# A nanobody against Fels-1 Prophage Protein-like protein

The target was the Fels-1 Prophage Protein-like protein of Gammaproteobacteria. Its site spanned a helical stretch from R58 to Q65, a strand carrying A72, F73 and T74, and loops bearing Y37, F38, F68, R92, Y93 and F94.

Target sequence: MKRYLIIVLLVVLSPSTFAKPAPALKNPTQGVLCDQYFCANRNGISDSLTLTYLGEKRAKALASQGAFDKSAFTFSNGVFCDVKEKLCHVDRYFSDGKRSPVAEKETRLLFSGGDSQ

Starting nanobody: QVQLQESGGGLVQPGGSLRLSCAASGFTVSDYFMSWVRQAPGEGREWVSFIFPGGGLTYYADSVKGRFTIARDNVKNTLYLLMDSLKSDDTAVYYCAKLSGFFGGADEDYWGQGTQVTVSS

Structure prediction before any mutation:
Amino acid sequence: MKRYLIIVLLVVLSPSTFAKPAPALKNPTQGVLCDQYFCANRNGISDSLTLTYLGEKRAKALASQGAFDKSAFTFSNGVFCDVKEKLCHVDRYFSDGKRSPVAEKETRLLFSGGDSQ
Amino acid sequence: QVQLQESGGGLVQPGGSLRLSCAASGFTVSDYFMSWVRQAPGEGREWVSFIFPGGGLTYYADSVKGRFTIARDNVKNTLYLLMDSLKSDDTAVYYCAKLSGFFGGADEDYWGQGTQVTVSS
């Protein structure tokens, strides 16, 4: 049953198993975040980046879905990103009419290309 | 009138399986992004899976990938969540949701009333 132990340790900063871990997204190059299904940059979900970093099978699957809004999206770890806001949030849901808190790390990785801090 | 009715929840032991159903009326399931979302007591909502309109590409939250499968039956206009290898952390109310888009704000989502899943030995 060897193939059923799918614990994906992503990146050097993987948290320990007893902490409240959230799986880290892949950051294969500056300004790009990926989960296992798609890659995105500051302009949204990118078919070409998905091809480059996740391969032809994933890219064809995504492209075959036709047109859809790629400027707002949720990664498989739950983080929600919106190109119009230039922000990522810990999830896509509202509470008491408010967006969930900003996901600071993902926001910086995806949207902080070249802006002074 | 848009209606979503979840069913199939229940009490199950760790390692067990359940199939949730979501009967939809007032719209065609395959025309919309559809989702399963769960909420444990005292916690926020957590999306579980999405399915695209038309071609039906499926996405899963990392917490359930490899254990859960979203599916739809376009003849019965019904969405399913097949849950295997259940864990105590999967205990929650599970909702079926009709989405306005992959990323319309969640305030435009339409939700069913939910079905309780309890994983306990």

The nanobody met this site with its CDR2 and CDR3 loops and part of its framework. Each trial edited the baseline, meaning the best design so far. All structures and outcomes were computed, by comparing predicted interfaces, and none was measured.

## CDR2 and CDR3 across the site

Trial 1 made F52->Y/G104->Q. Binder F52 had rested against target Q65 and F68, while the G104 backbone hydrogen-bonded to target R92. The variant was predicted to bind far more loosely than the baseline. No reliable pose emerged, so the added hydroxyl and the larger residue at 104 both remained suspects.

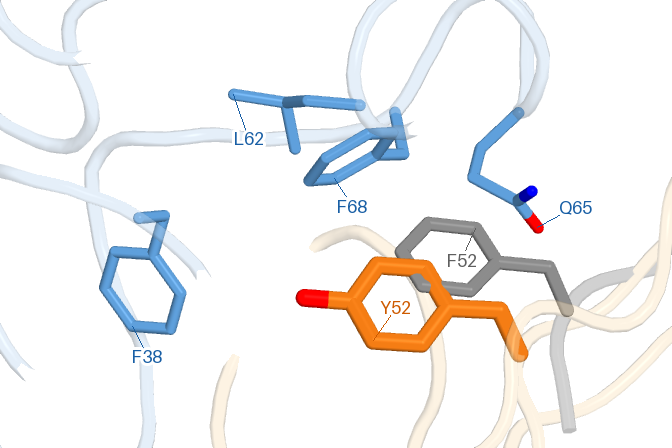
F52->Y near target Q65 and F68, with the old side chain gray, the new one orange and target residues blue. Here and below, any dashes link polar atoms that lie close in one sampled model; the text goes by what most predictions agree on, which may be fewer bonds.

Trial 2 made L57->E/F103->G. L57 had touched target A61 and Q65, and F103 had covered target A72, F73 and T74. I read the prediction as a large loss for binding. E57 formed a salt bridge with target R58, and G103 made backbone hydrogen bonds to target A72 and R92. These apparently could not replace the hydrophobic packing removed.

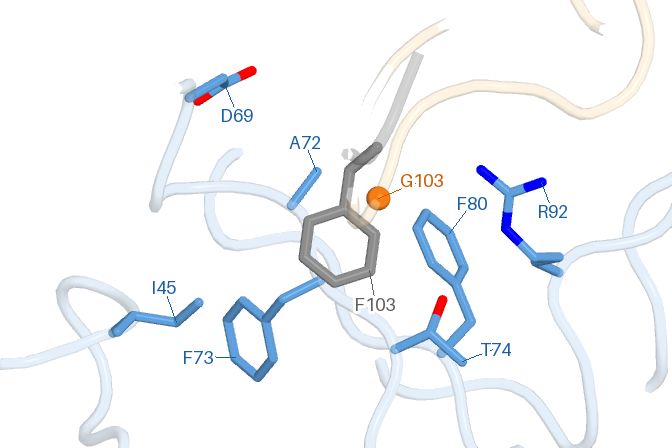
F103->G beside target A72, F73 and T74.

Trial 3 made T58->V/L99->V, at binder residues that only grazed target Y37 and R92, respectively. The pair sharply lowered predicted affinity. The variant could not be placed with confidence, and such light contacts did not explain the drop.

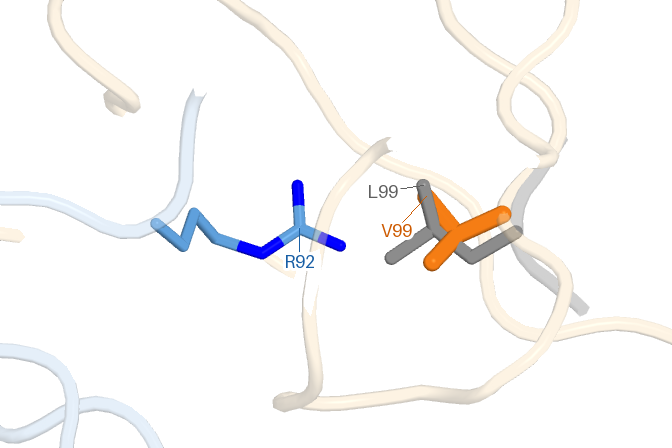
L99->V beside target R92.

Trial 4 made L57->A/F103->N, replacing the leucine on the target helix and the ring on the target strand. Carrying these edits, the binder was greatly impaired in modelled binding. Its pose was uncertain, perhaps because two hydrophobic contacts were reduced at once.

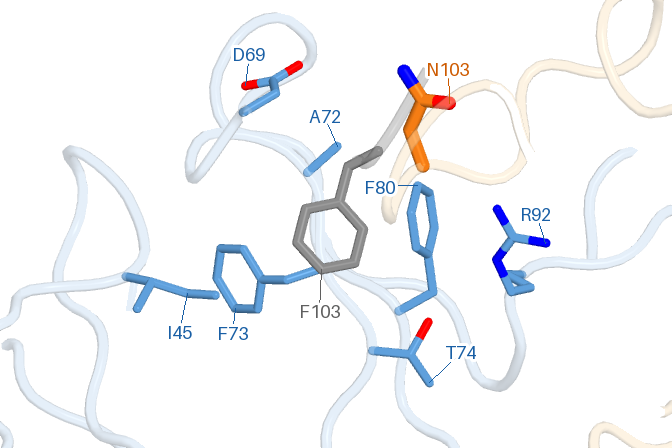
F103->N near target A72, F73, T74 and R92.

Trial 5 made D107->R/D109->Y. D107 had leaned on target F94, and D109 had formed a salt bridge with target R92. The computed effect on binding was strongly negative. No dependable pose resulted, but removing an arginine's acidic partner while adding positive charge nearby was a plausible cause.

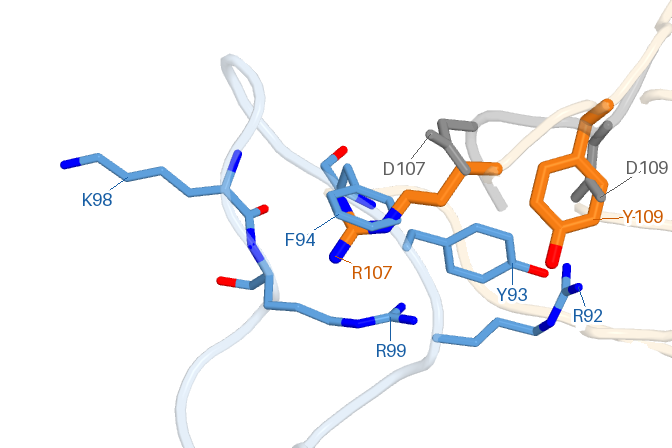
D107->R/D109->Y laid onto the earlier pose, near target R92, Y93 and F94.

Trial 6 made F52->W/Y59->L. F52 had contacted target Q65 and F68, and Y59 had met target Y37 and F38. By prediction, the pair probably impaired binding severely. The placement was unresolved; tryptophan may have crowded one patch, or leucine underfilled the other.

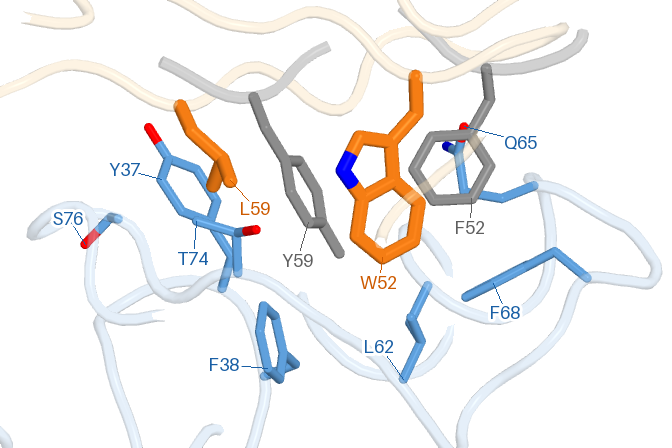
F52->W/Y59->L among target Y37, F38, Q65 and F68.

## Around target T74, R92 and F94

Trial 7 made F103->N/G105->M. F103 had lain along the target strand, while G105 scarcely reached target F94 and R99. The variant was predicted to bind more tightly and became the baseline. N103 hydrogen-bonded to target T74 and R92, including a backbone pairing with T74, and M105 settled against target F80, F94 and R99. Methionine's flexible, nonpolar chain suits such aromatic surroundings. That may explain the contrast with trial 4, although neither edit was tested alone.

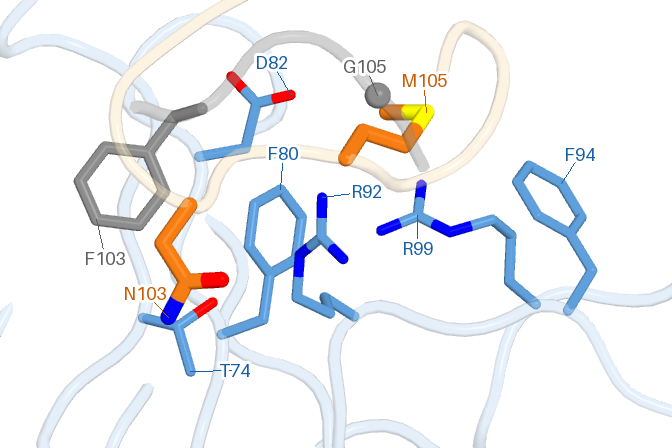
F103->N/G105->M near target T74, F80, R92 and F94, with the old binder laid onto the new pose.

Trial 8 made Y59->V/A106->D. Y59 had touched target Y37 and F38, while A106 paired backbones with target R92 and nestled against it and Y93. As I see it, this was a loss for predicted binding. V59 kept only target Y37, D106 shifted to target F94, and binder M105 and D107 both lost that ring. Aspartate may have disturbed the seating of CDR3.

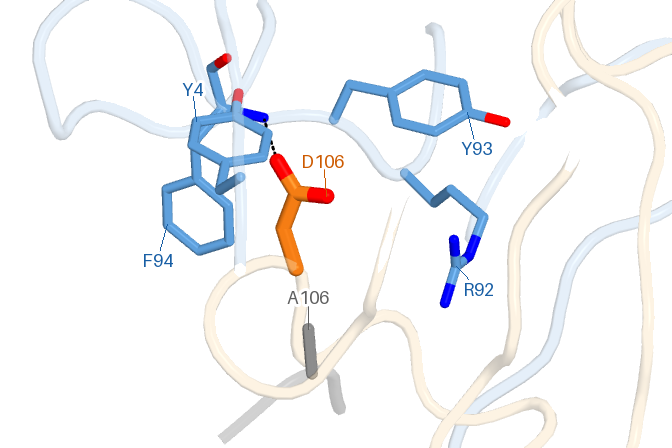
A106->D beside target R92, Y93 and F94.

Trial 9 made L57->I/M105->G. L57 had sat on target A61 and Q65, and M105 on target F80, F94 and R99. These edits cut expected affinity steeply. I57 kept the same partners, whereas G105 held no steady contact, suggesting that the missing methionine mattered.

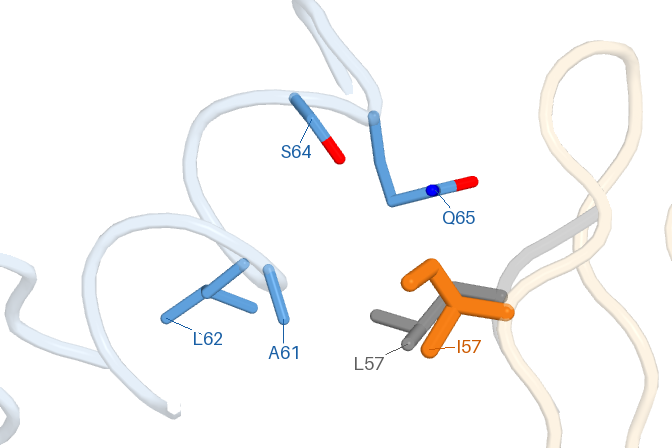
L57->I beside target A61, S64 and Q65.

Trial 10 made G55->P/G104->K. G55 had brushed target Q65, and the G104 backbone had bonded to target R92. With this pair, the binder was weaker than the baseline in modelled binding. P55 stayed peripheral, K104 kept the backbone bond, and nearby binder residues gained contacts with target R92 and T74. The contacts did not explain the decline.

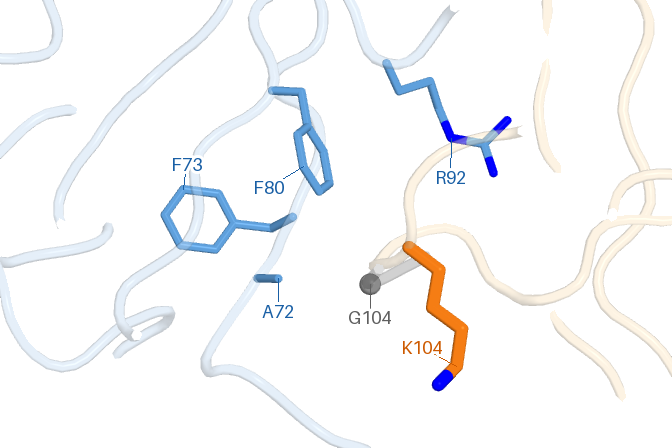
G104->K near target A72, F80 and R92.

Trial 11 made L57->I/A106->P. L57 had touched the target helix, and A106 had engaged target R92 and Y93. The predicted effect on binding was heavily negative. I57 again kept its partners, but P106 touched target F94, which binder M105 and D107 lost. Proline lacks a backbone NH, which may have broken the pairing with target R92, though a cost from isoleucine could not be excluded.

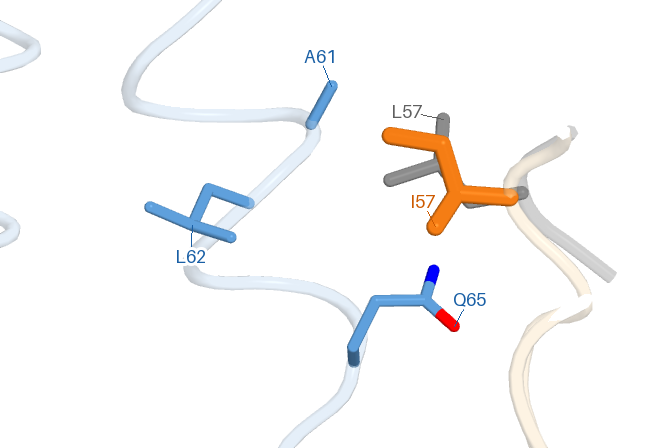
L57->I against target A61, L62 and Q65.

Trial 12 made Y59->D/D109->P, replacing the ring on target Y37 and F38 and the acid paired with target R92. The computation suggested that this badly impaired binding. There was no trustworthy pose, plausibly because aromatic packing and a salt bridge were removed together.

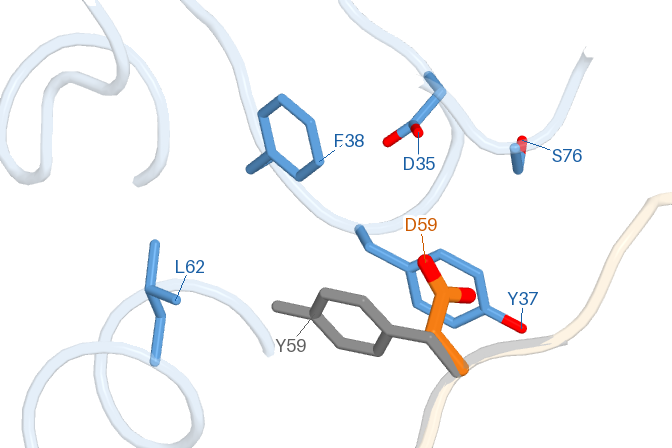
Y59->D laid onto the earlier pose, near target D35, Y37 and F38.

## The target strand and its neighbors

Trial 13 made L57->E/N103->G. L57 had contacted target A61 and Q65, and N103 had bonded to target T74 and R92. Predicted binding was much looser than the baseline's. E57 again reached target R58 but lost A61, while G103 bonded only to target A72. The salt bridge seemingly could not offset those losses.

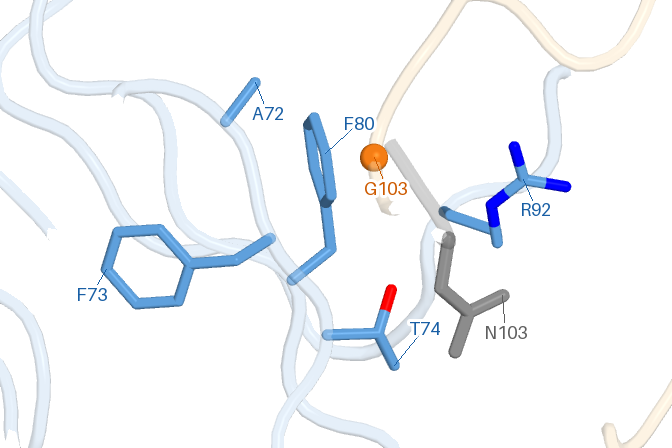
N103->G beside target A72, T74 and R92.

Trial 14 made L57->R/F102->I. L57 had lain on the target helix, and F102 among target F38, I45, F68 and F73. To my eye, the prediction showed a major loss for binding. No pose was convincing. Arginine may have been repelled by target R58, or isoleucine may have fitted the aromatic cluster poorly.

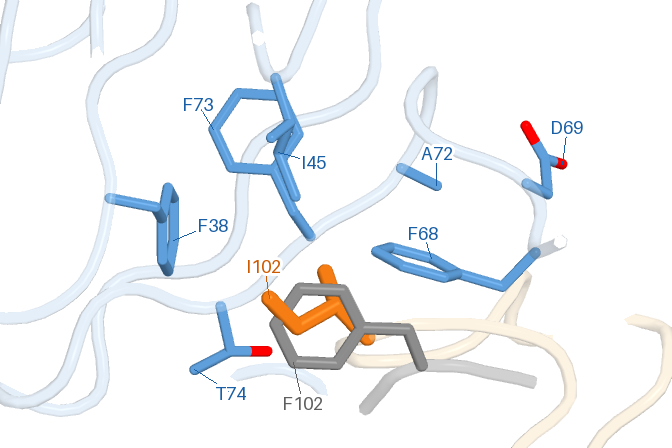
F102->I among target F38, I45, F68 and F73.

Trial 15 made Y59->W/F102->L, changing the ring on target Y37 and F38 and the ring within that same cluster. The edits greatly reduced computed affinity, leaving the pose in doubt. Together with trial 14, this hinted that position 102 needed an aromatic side chain, though each trial carried another edit.

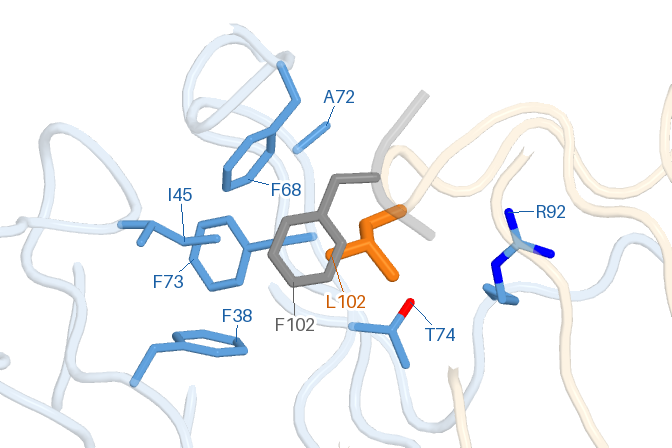
F102->L among target F38, I45, F68 and F73.

Trial 16 made N103->P/G104->R. N103 had hydrogen-bonded to target T74 and R92, and G104 to target R92. Carrying both edits, the binder was improved in predicted binding and became the baseline. P103 preserved the backbone bonds to target T74 and rested against R92. R104 kept its backbone bond, lay against target A72 and D69, and formed a salt bridge with D69 plus a hydrogen bond to its backbone. Elsewhere, binder F52 gained target L62, and Y59 lost target F38.

Proline may have stiffened the loop so that arginine could reach the acid. Lysine had formed no such bridge in trial 10, so positive charge alone seemed insufficient.

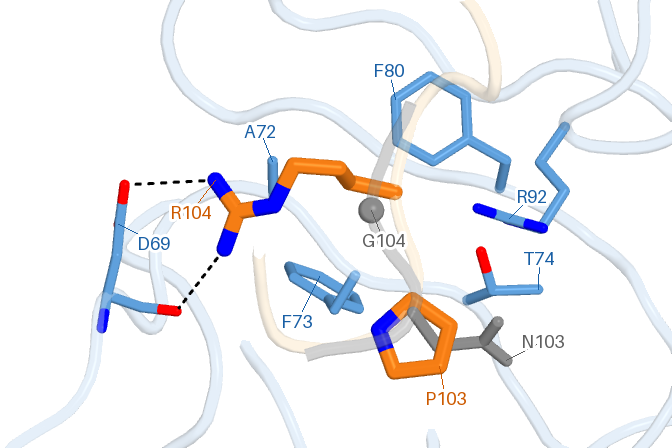
N103->P/G104->R near target D69, A72, T74 and R92.

Trial 17 made L57->E/R104->G. L57 had touched target A61 and Q65, and R104 had engaged target D69, A72 and R92. The modelled effect on binding was sharply negative. The complex had no reliable arrangement; losing the bridge to target D69 and putting charge at position 57 could both have contributed.

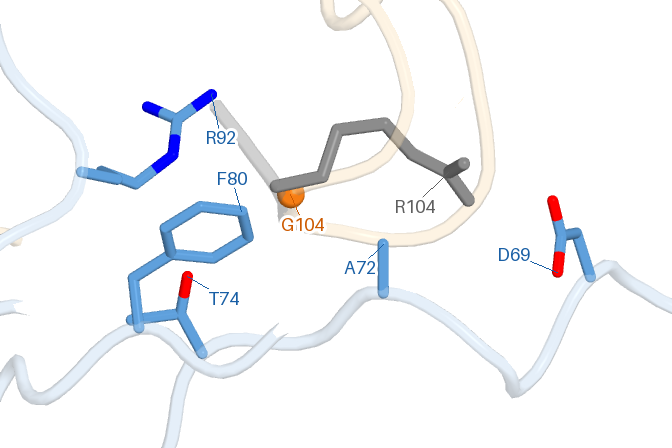
R104->G laid onto the earlier pose, near target D69, A72 and R92.

Trial 18 made L57->Q/M105->E. L57 had met the target helix, and M105 had met target F80, F94 and R99. The pair was expected to weaken binding greatly. Q57 still touched the helix, but E105 lost target R99 and sat near the acidic target D82, while binder R104 lost some contact with target D69. Repulsion between the acids was a likely contributor.

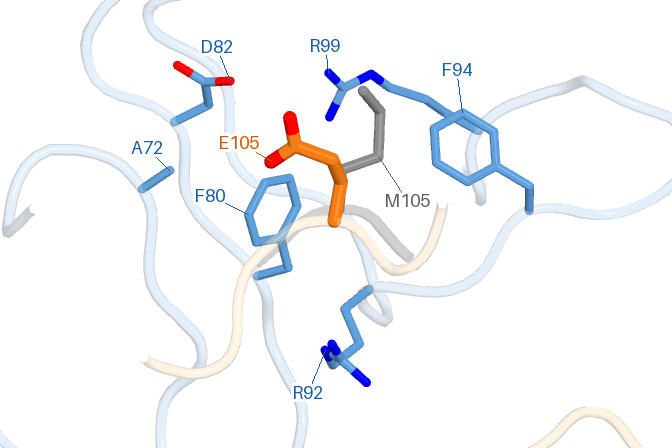
M105->E near target F80, D82, F94 and R99.

Trial 19 made L57->E/M105->G, replacing the nonpolar side chains on target A61 and Q65 and on target F80, F94 and R99. The variant was predicted to be a far looser binder than the baseline. It found no clear pose, possibly because both loops gave up packing.

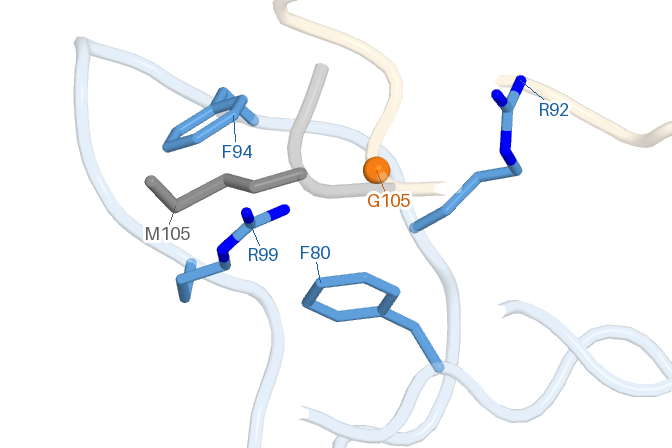
M105->G beside target F80, F94 and R99.

## The whole interface

The best design came from trial 16 and carried F103->P/G104->R/G105->M relative to the start. Its interface was modelled with confidence, and its predicted binding was far better than the starting nanobody's.

Final sequence: QVQLQESGGGLVQPGGSLRLSCAASGFTVSDYFMSWVRQAPGEGREWVSFIFPGGGLTYYADSVKGRFTIARDNVKNTLYLLMDSLKSDDTAVYYCAKLSGFPRMADEDYWGQGTQVTVSS

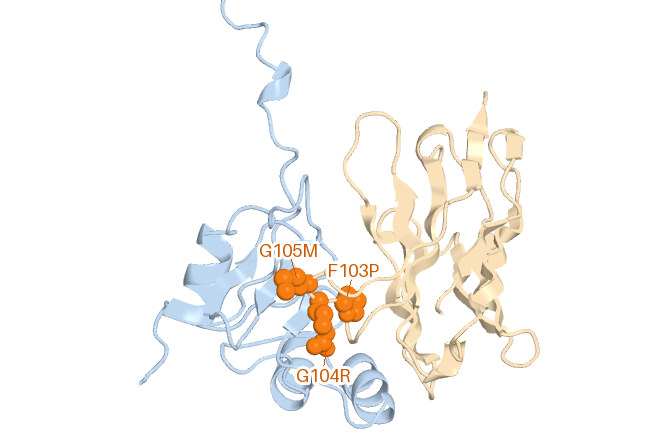
The final complex, with the target pale blue, the binder pale orange and side chains that differ from the start as orange spheres.

The predictions favored a CDR3 with phenylalanine at 102 in the target's aromatic cluster, proline at 103 with its backbone paired to target T74, arginine at 104 reaching target D69, and methionine at 105 against target F80 and F94. A small alanine at 106 and an aspartate at 109 held target R92. In CDR2, they favored keeping F52 and L57 on the target helix and Y59 on target Y37, while framework R45 and W111 flanked target Y93.

They disfavored acids at 57, 59, 105 or 106, glycine at 103 through 105, aliphatic replacements at 102, and proline at 106 or 109. Because every edit came paired with another, these preferences for single positions remained inferences.